# Changing a minibinder against a Streptomyces SsgA family regulator

The target was an SsgA family sporulation/cell division regulator from Streptomyces, or possibly one domain of it: MSSLCETVFMNLEIDATERIPLVTRLVYEAEDPFAVRLRFELHEDVTVTWAIARDLLSQGLTREAGDGDVRVSPRTVGGRREARIELAGCGLDGEWGSAVFSAWEPALRDFLDRTYELVPPGEETVDVDAFLTQVLAMG

The starting design was a minibinder of 64 residues: HLKLWQKPFRLPDGSIIVQIIIESEDPEATDELADEIISRLADHFELLSRFRRGERLILRLRRR

Modelled complex:
Amino acid sequence: MSSLCETVFMNLEIDATERIPLVTRLVYEAEDPFAVRLRFELHEDVTVTWAIARDLLSQGLTREAGDGDVRVSPRTVGGRREARIELAGCGLDGEWGSAVFSAWEPALRDFLDRTYELVPPGEETVDVDAFLTQVLAMG
Amino acid sequence: HLKLWQKPFRLPDGSIIVQIIIESEDPEATDELADEIISRLADHFELLSRFRRGERLILRLRRR
């Protein structure tokens, strides 16, 4: 079993009072063991995929963690534990500004636990050939 | 130790940019791996930028 895929519900936060629910796929592949991919399904044929360092996402469930274009922090809203995930969309040209997503923290924790069972911390390997195969397969 | 992952972006004009992140406490190791990656991707990707942020060496490439 070399990959994990899970569907979760998240919210895109528009402003202080408005949140838009969306379906998000969490994807982890043993061939890319340092990252989790979040595939946000914005509507029927529009998806946006972000890769987030696995350890950053895991740390962010406990206390604020960030790395320039990604920031993850825990919070409680209405008695529910959530992960706040801020993504700066300005990689090269700032094609879209920052976006803030929220997710139910136990769902993210459960998924991360499964990734760490598949590839334990410290046992991630760098397989450059497999990594480049994935890069070249992008399309 | 050494960490390696990628962040793909699809721009509005349809082009694909990939950000490849190489992280290590040993900057020479990150430079050596970056050189290999750039060389092996050269037929299919154009290097746009290469810069360091902390322990990370970040490559940005555009698919040809």

The site had two main parts. A helix near the target's C-terminus displayed Val128, Phe131, Leu132, Val135 and Leu136, a hydrophobic surface extended by Val126 and Met138. The second part comprised the target's strand residues Ala35, Trp50, Ala51 and Ala53, with Phe34 and the acidic Asp67 and Asp69 in loops.

All structures and binding outcomes described here were computed by a model, and none was measured.

## Step 1: K3M

The first change, K3M, ranked lower than the starting design. Lys3, in the binder's opening loop, had rested against target Phe34 and formed a salt bridge with target Asp55. Methionine kept a long side chain without the charge, but the model could not place the variant reliably, leaving the cause uncertain.

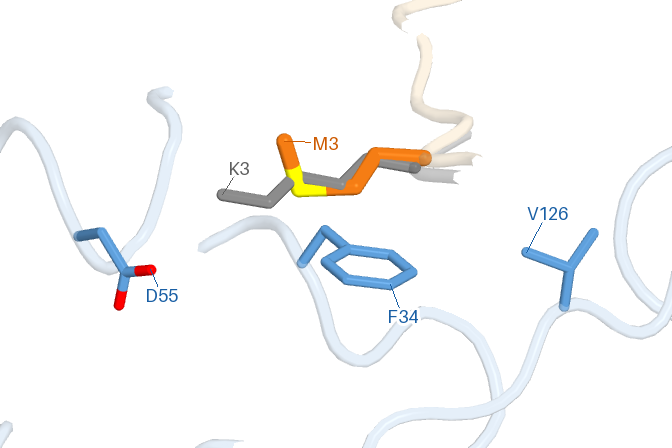
K3M is shown with the old side chain in gray, the new one in orange, and target Phe34, Asp55 and Val126 in blue. Dashes in these pictures mark polar contacts in a single prediction; a bond that most other predictions lack is treated as absent in the text.

## Step 2: K3R

K3R came out behind in the prediction. Arginine could in principle have paired with target Asp55 as lysine did, although no dependable complex emerged to show this. Positive charge alone was apparently not what this position needed.

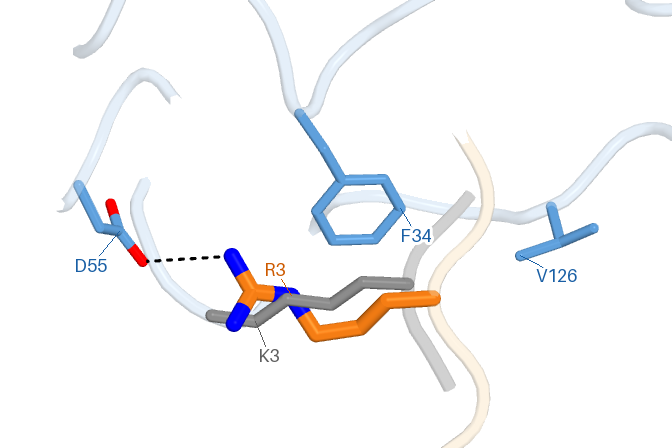
K3R is shown with target Phe34, Asp55 and Val126.

## Step 3: L41A and R60M

Together, L41A and R60M ranked far lower. Leu41, on the binder's helix, had nestled among target Leu132, Val135 and Leu136, whereas Arg60, on its fourth strand, only grazed target Leu92. Alanine probably left a gap in the hydrophobic packing, but neither change was tested alone.

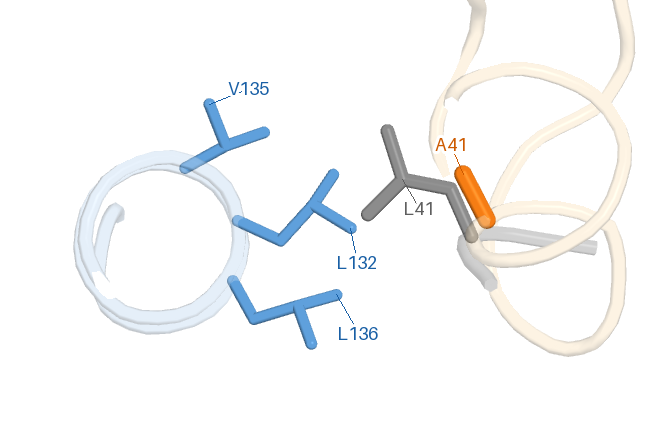
L41A is shown with target Leu132, Val135 and Leu136.

## Step 4: I20L and R63D

The variant with I20L and R63D was expected to be a weaker binder. Ile20, on the binder's second strand, had contacted target Phe131. Arg63, on its fourth, had hydrogen-bonded to the backbone of target Met138 and touched Gly139. Aspartate could not donate that bond, and leucine altered the packing shape, so either might have contributed.

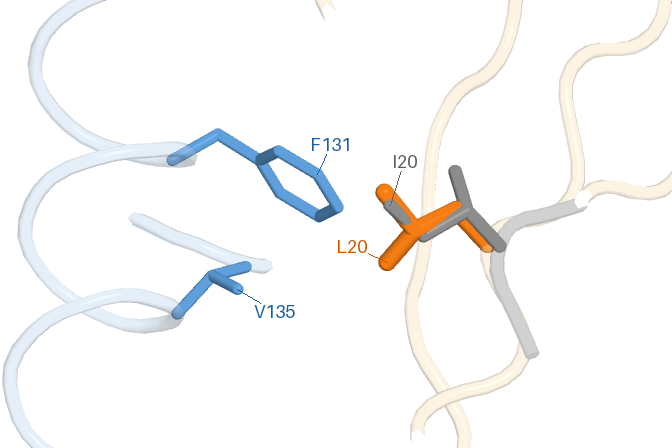
I20L is shown with target Phe131 and Val135.

## Step 5: I20Q

I20Q made the design far less likely to bind, by the model. Its new contacts could not be established, but a polar amide was presumably a poor substitute for isoleucine's hydrocarbon against the ring of target Phe131.

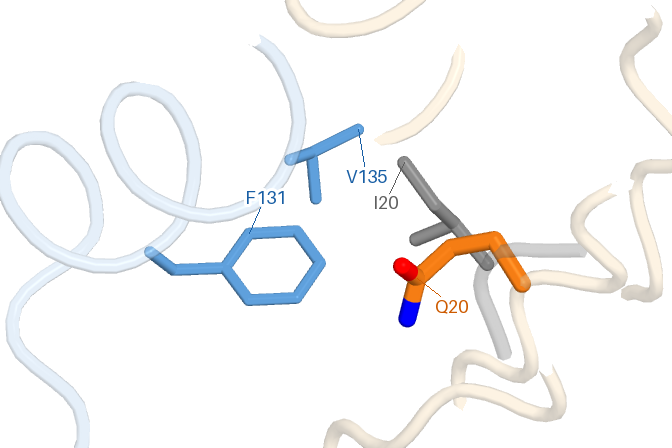
I20Q is shown with target Phe131 and Val135.

## Step 6: L11N

L11N left the ranking about the same and was not kept. Leu11, on the binder's first strand, had only brushed target Asp93, and asparagine found no lasting partner. This side chain seemed to contribute little.

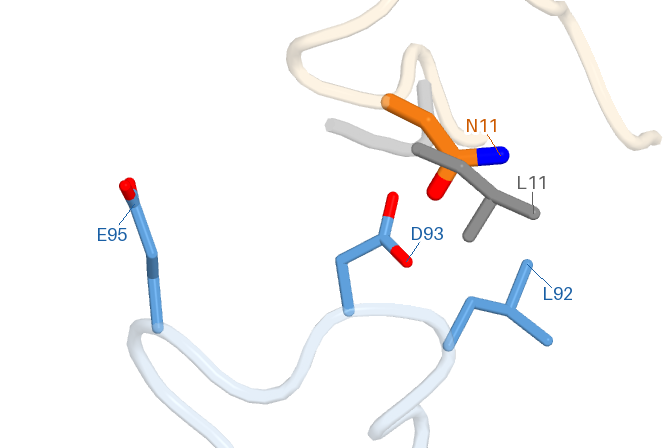
L11N is shown with target Leu92, Asp93 and Glu95.

## Step 7: I17V and L33T

Combining I17V with L33T was expected to hurt. Ile17, on the binder's second strand, had met target Leu92, while Leu33, on its helix, had met target Val128. Both replacements were smaller, and threonine was also polar, so hydrophobic contact may have suffered at either position.

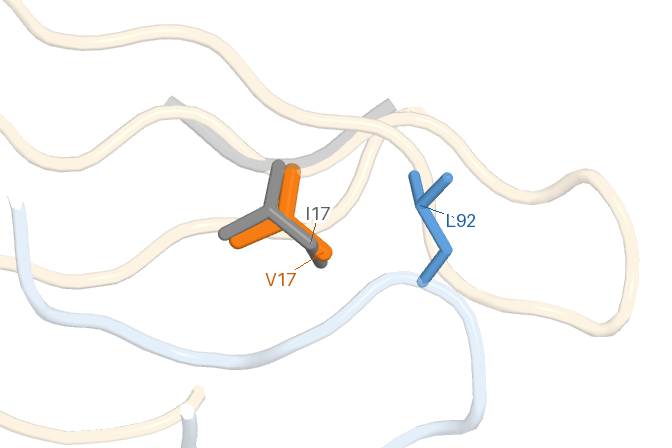
I17V is shown with target Leu92.

## Step 8: I17Y and V18L

I17Y with V18L ranked lower. These neighbors on the binder's second strand had lain against target Leu92 and Met138, respectively. Larger side chains might have crowded the interface, but the model gave no trustworthy arrangement in which to check.

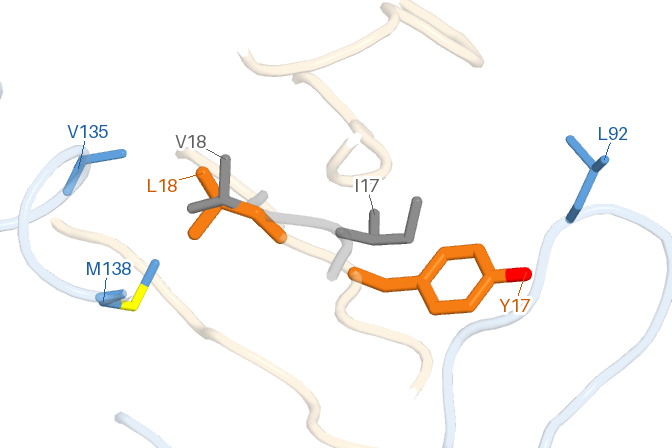
I17Y and V18L are shown with target Leu92, Val135 and Met138.

## Step 9: I20V

I20V came out roughly level in the prediction and was not adopted. Valine preserved the contact with target Phe131, while binder Gln6 and Leu11 gained contacts with target Val135 and Leu92, respectively. Set beside I20Q, this suggested that the position tolerated a smaller hydrophobic side chain much better than a polar one.

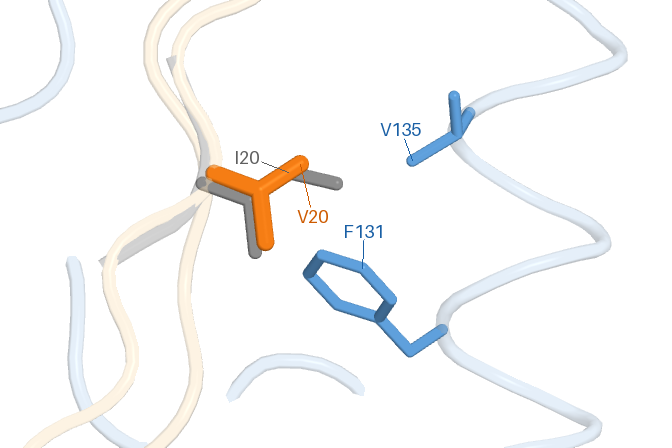
I20V is shown with target Phe131 and Val135.

## Step 10: W5P and K7N

The pair W5P and K7N came out far behind in the prediction. On the binder's first strand, Trp5 had covered target Phe34, Ala35 and Ala53, and Lys7 had touched target Ala51 and paired with Asp69. Proline removed both a broad aromatic surface and a backbone hydrogen-bond donor, making it a plausible cause, though this step did not isolate it.

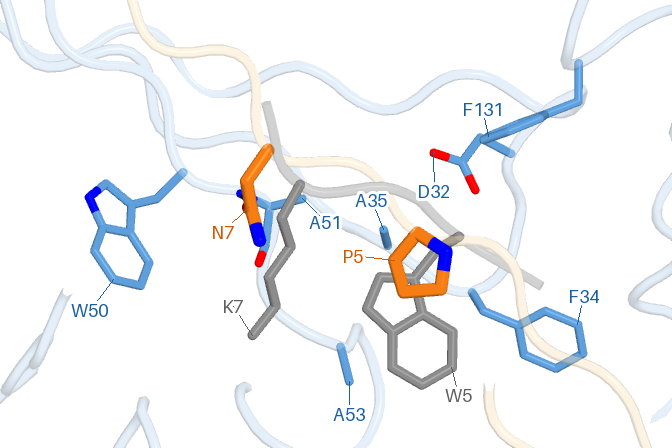
W5P and K7N are shown with target residues including Phe34, Ala35, Trp50, Ala51 and Ala53.

## Step 11: H1S and I16L

H1S with I16L ranked higher than the starting design and became the best design so far. Neither histidine nor serine at the binder's first position held a steady contact. On its second strand, Ile16 had only skimmed target Met138 and Gly139, whereas Leu16 settled against Met138. Binder Leu11 also gained contact with target Leu92. Leucine, which branches farther from the backbone, may have reached the methionine more easily, but the two changes were tested and carried forward together.

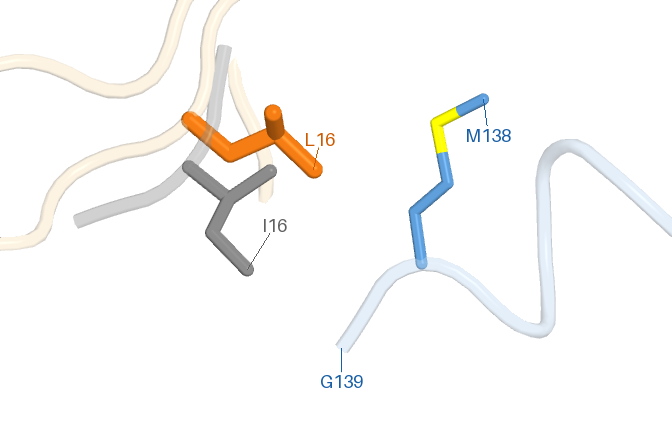
I16L is shown with target Met138 and Gly139.

## Step 12: K7N and R56A

Adding K7N and R56A gave what was expected to be a stronger binder, and both were kept. Binder Lys7 had formed a salt bridge with target Asp69. Asn7 instead lay against target Trp50 and Ala51 and hydrogen-bonded to the Ala51 backbone, a role suited to a short amide. On the binder's fourth strand, Ala56 gave up arginine's packing and salt bridge with target Asp67.

Meanwhile, binder Arg60 took over the pairing with target Asp69, and binder Arg53 reached target Gly68. This rearrangement may have outweighed the losses. The result also pointed to W5P as the likelier problem in step 10.

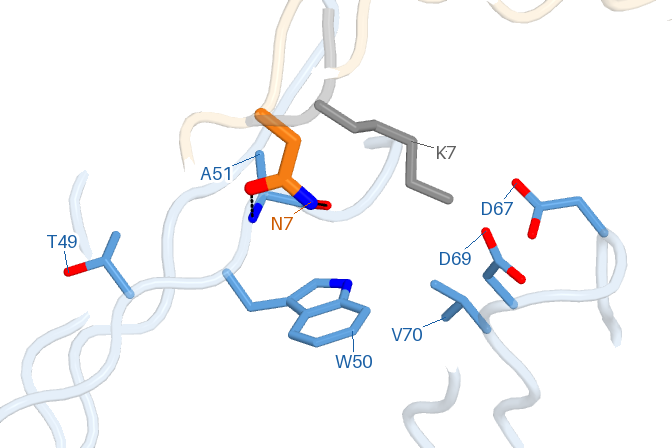
K7N is shown with target residues including Trp50, Ala51, Asp67 and Asp69.

## Step 13: L4K and R40Q

With L4K and R40Q, the design ranked far below the best design so far. Leu4, on the binder's first strand, had contacted target Val126 and Phe131. Arg40, on its helix, had paired with target Asp129 and leaned on Leu132. Placing a charge in a hydrophobic patch and removing a salt bridge could each have been costly.

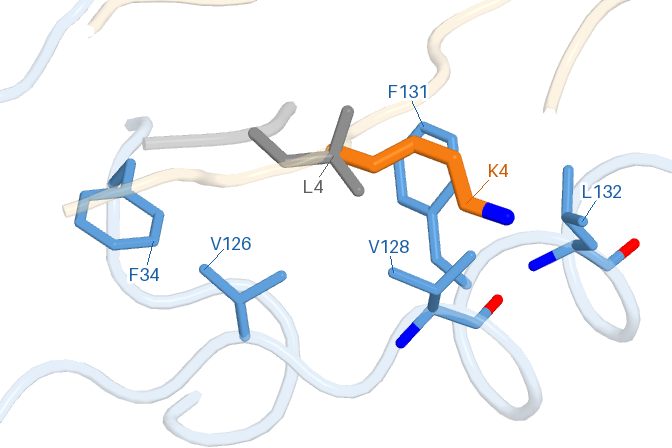
L4K is overlaid on the earlier design's pose, with target Phe34, Val126, Val128, Phe131 and Leu132.

## Step 14: L16I and F45W

L16I and F45W together were expected to hurt greatly. The first reversed the change that had brought binder position 16 against target Met138. The second put a bulkier ring on the binder's third strand, where Phe45 had met target Val135. Lost packing and crowding were both possible, but the variant could not be positioned with confidence.

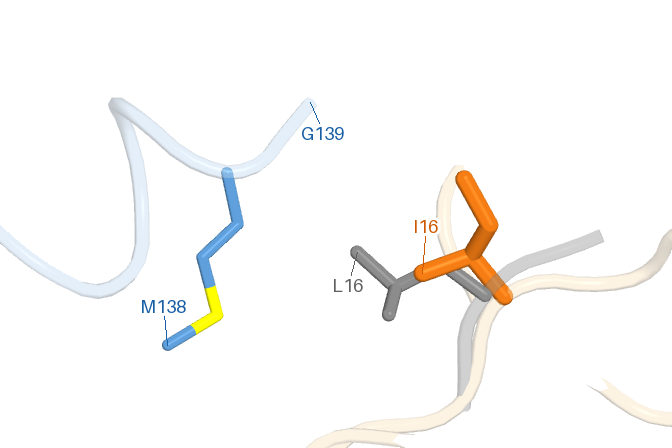
L16I is overlaid on the earlier design's pose, with target Met138 and Gly139.

## Step 15: F45L

F45L alone came out behind in the prediction. Leucine did not maintain phenylalanine's contact with target Val135, and binder Gln6 shifted from target Met138 to Val135. The phenyl ring seemed to provide a reach that leucine lacked.

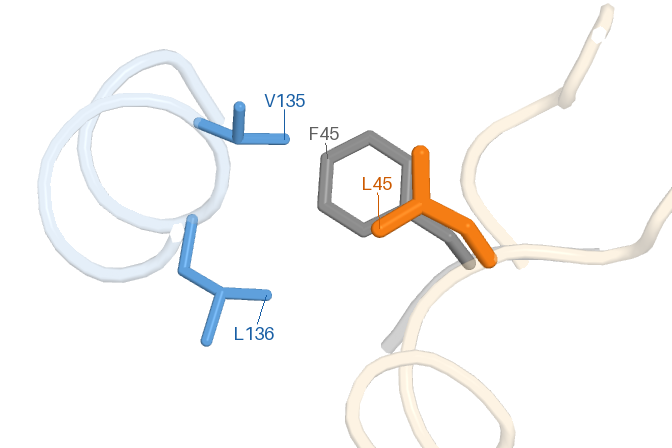
F45L is shown with target Val135 and Leu136.

## Step 16: K3P

By the model, K3P made binding more likely, and it was carried forward. Proline kept the contact with target Phe34 but gave up the salt bridge with Asp55. Binder Ser1 now touched target Thr125 and hydrogen-bonded to the Val126 backbone, while binder Trp5 lost contact with target Phe34. Proline may have held the opening loop in a useful shape, which the flexible methionine and arginine tried earlier could not enforce.

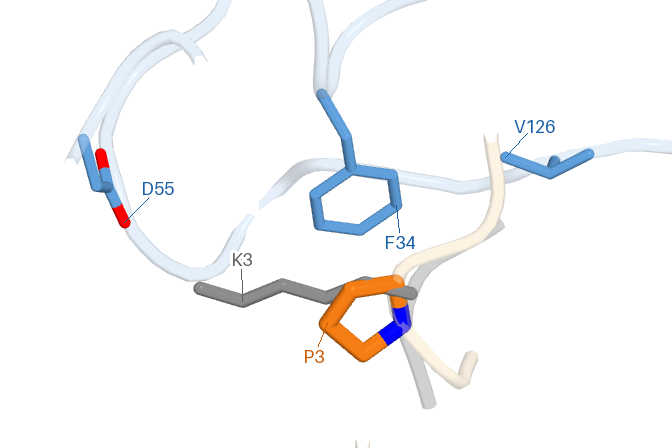
K3P is shown with target Phe34, Asp55 and Val126.

## Step 17: V18T

V18T ranked higher and was kept. On the binder's second strand, valine had made only glancing contact with target Val135 and Met138, and threonine merely brushed Met138. Elsewhere, binder Arg63 gained a hydrogen bond to the backbone of target Leu136, and the backbone of binder Gln6 lost one to target Arg37. Threonine's own contacts did not explain the gain.

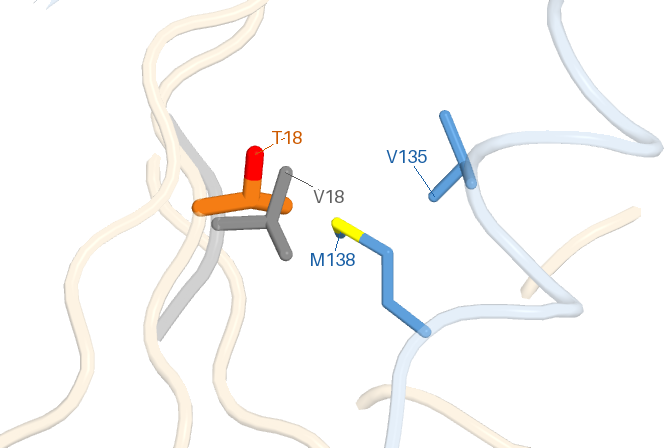
V18T is shown with target Val135 and Met138.

## The final design

The best design overall carried H1S, K3P, K7N, I16L, V18T and R56A: SLPLWQNPFRLPDGSLITQIIIESEDPEATDELADEIISRLADHFELLSRFRRGEALILRLRRR

It ranked far higher than the starting design, and its interface was predicted with confidence. In this complex, binder Trp5 again touched target Phe34.

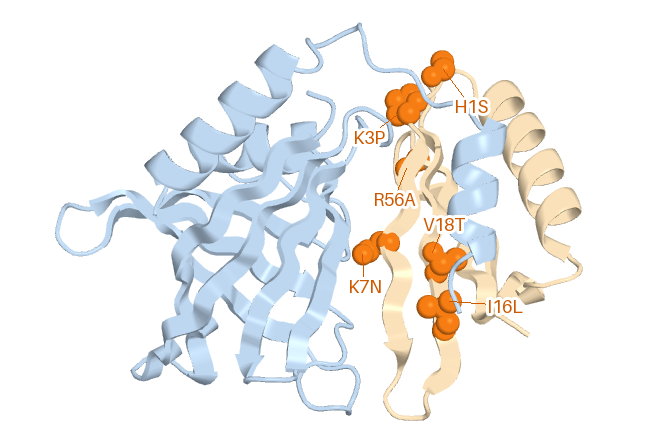
The final complex is shown with the target in pale blue, the binder in pale orange, and side chains that differ from the start as orange spheres.

## What this target wants from a binder

The predictions favored hydrophobic coverage of the target's C-terminal helix. Binder Leu4 and Ile20 met target Phe131, binder Leu33 and Ile37 met target Val128 and Leu132, respectively, and binder Leu41 and Phe45 covered target Val135 and Leu136. Binder Pro8 and Leu16 extended this surface to target Met138. In the other part of the site, the binder's aromatic Trp5 lay over target Phe34, Ala35 and Ala53, and its Phe9 met target Trp50.

Around this core, the favored design had proline at position 3, threonine at 18, and hydrogen bonds to the target's backbone from Ser1, Asn7, Arg53 and Arg63. Its Arg40 and Arg60 paired with target Asp129 and Asp69, respectively, whereas the original salt bridges from binder positions 3, 7 and 56 appeared replaceable.

As single changes to the binder, the predictions disfavored glutamine at 20 most strongly, along with leucine at 45 and methionine or arginine at 3. Lysine at 4, proline at 5, alanine at 41 and tryptophan at 45 also looked worth avoiding, although each was tested only alongside another change.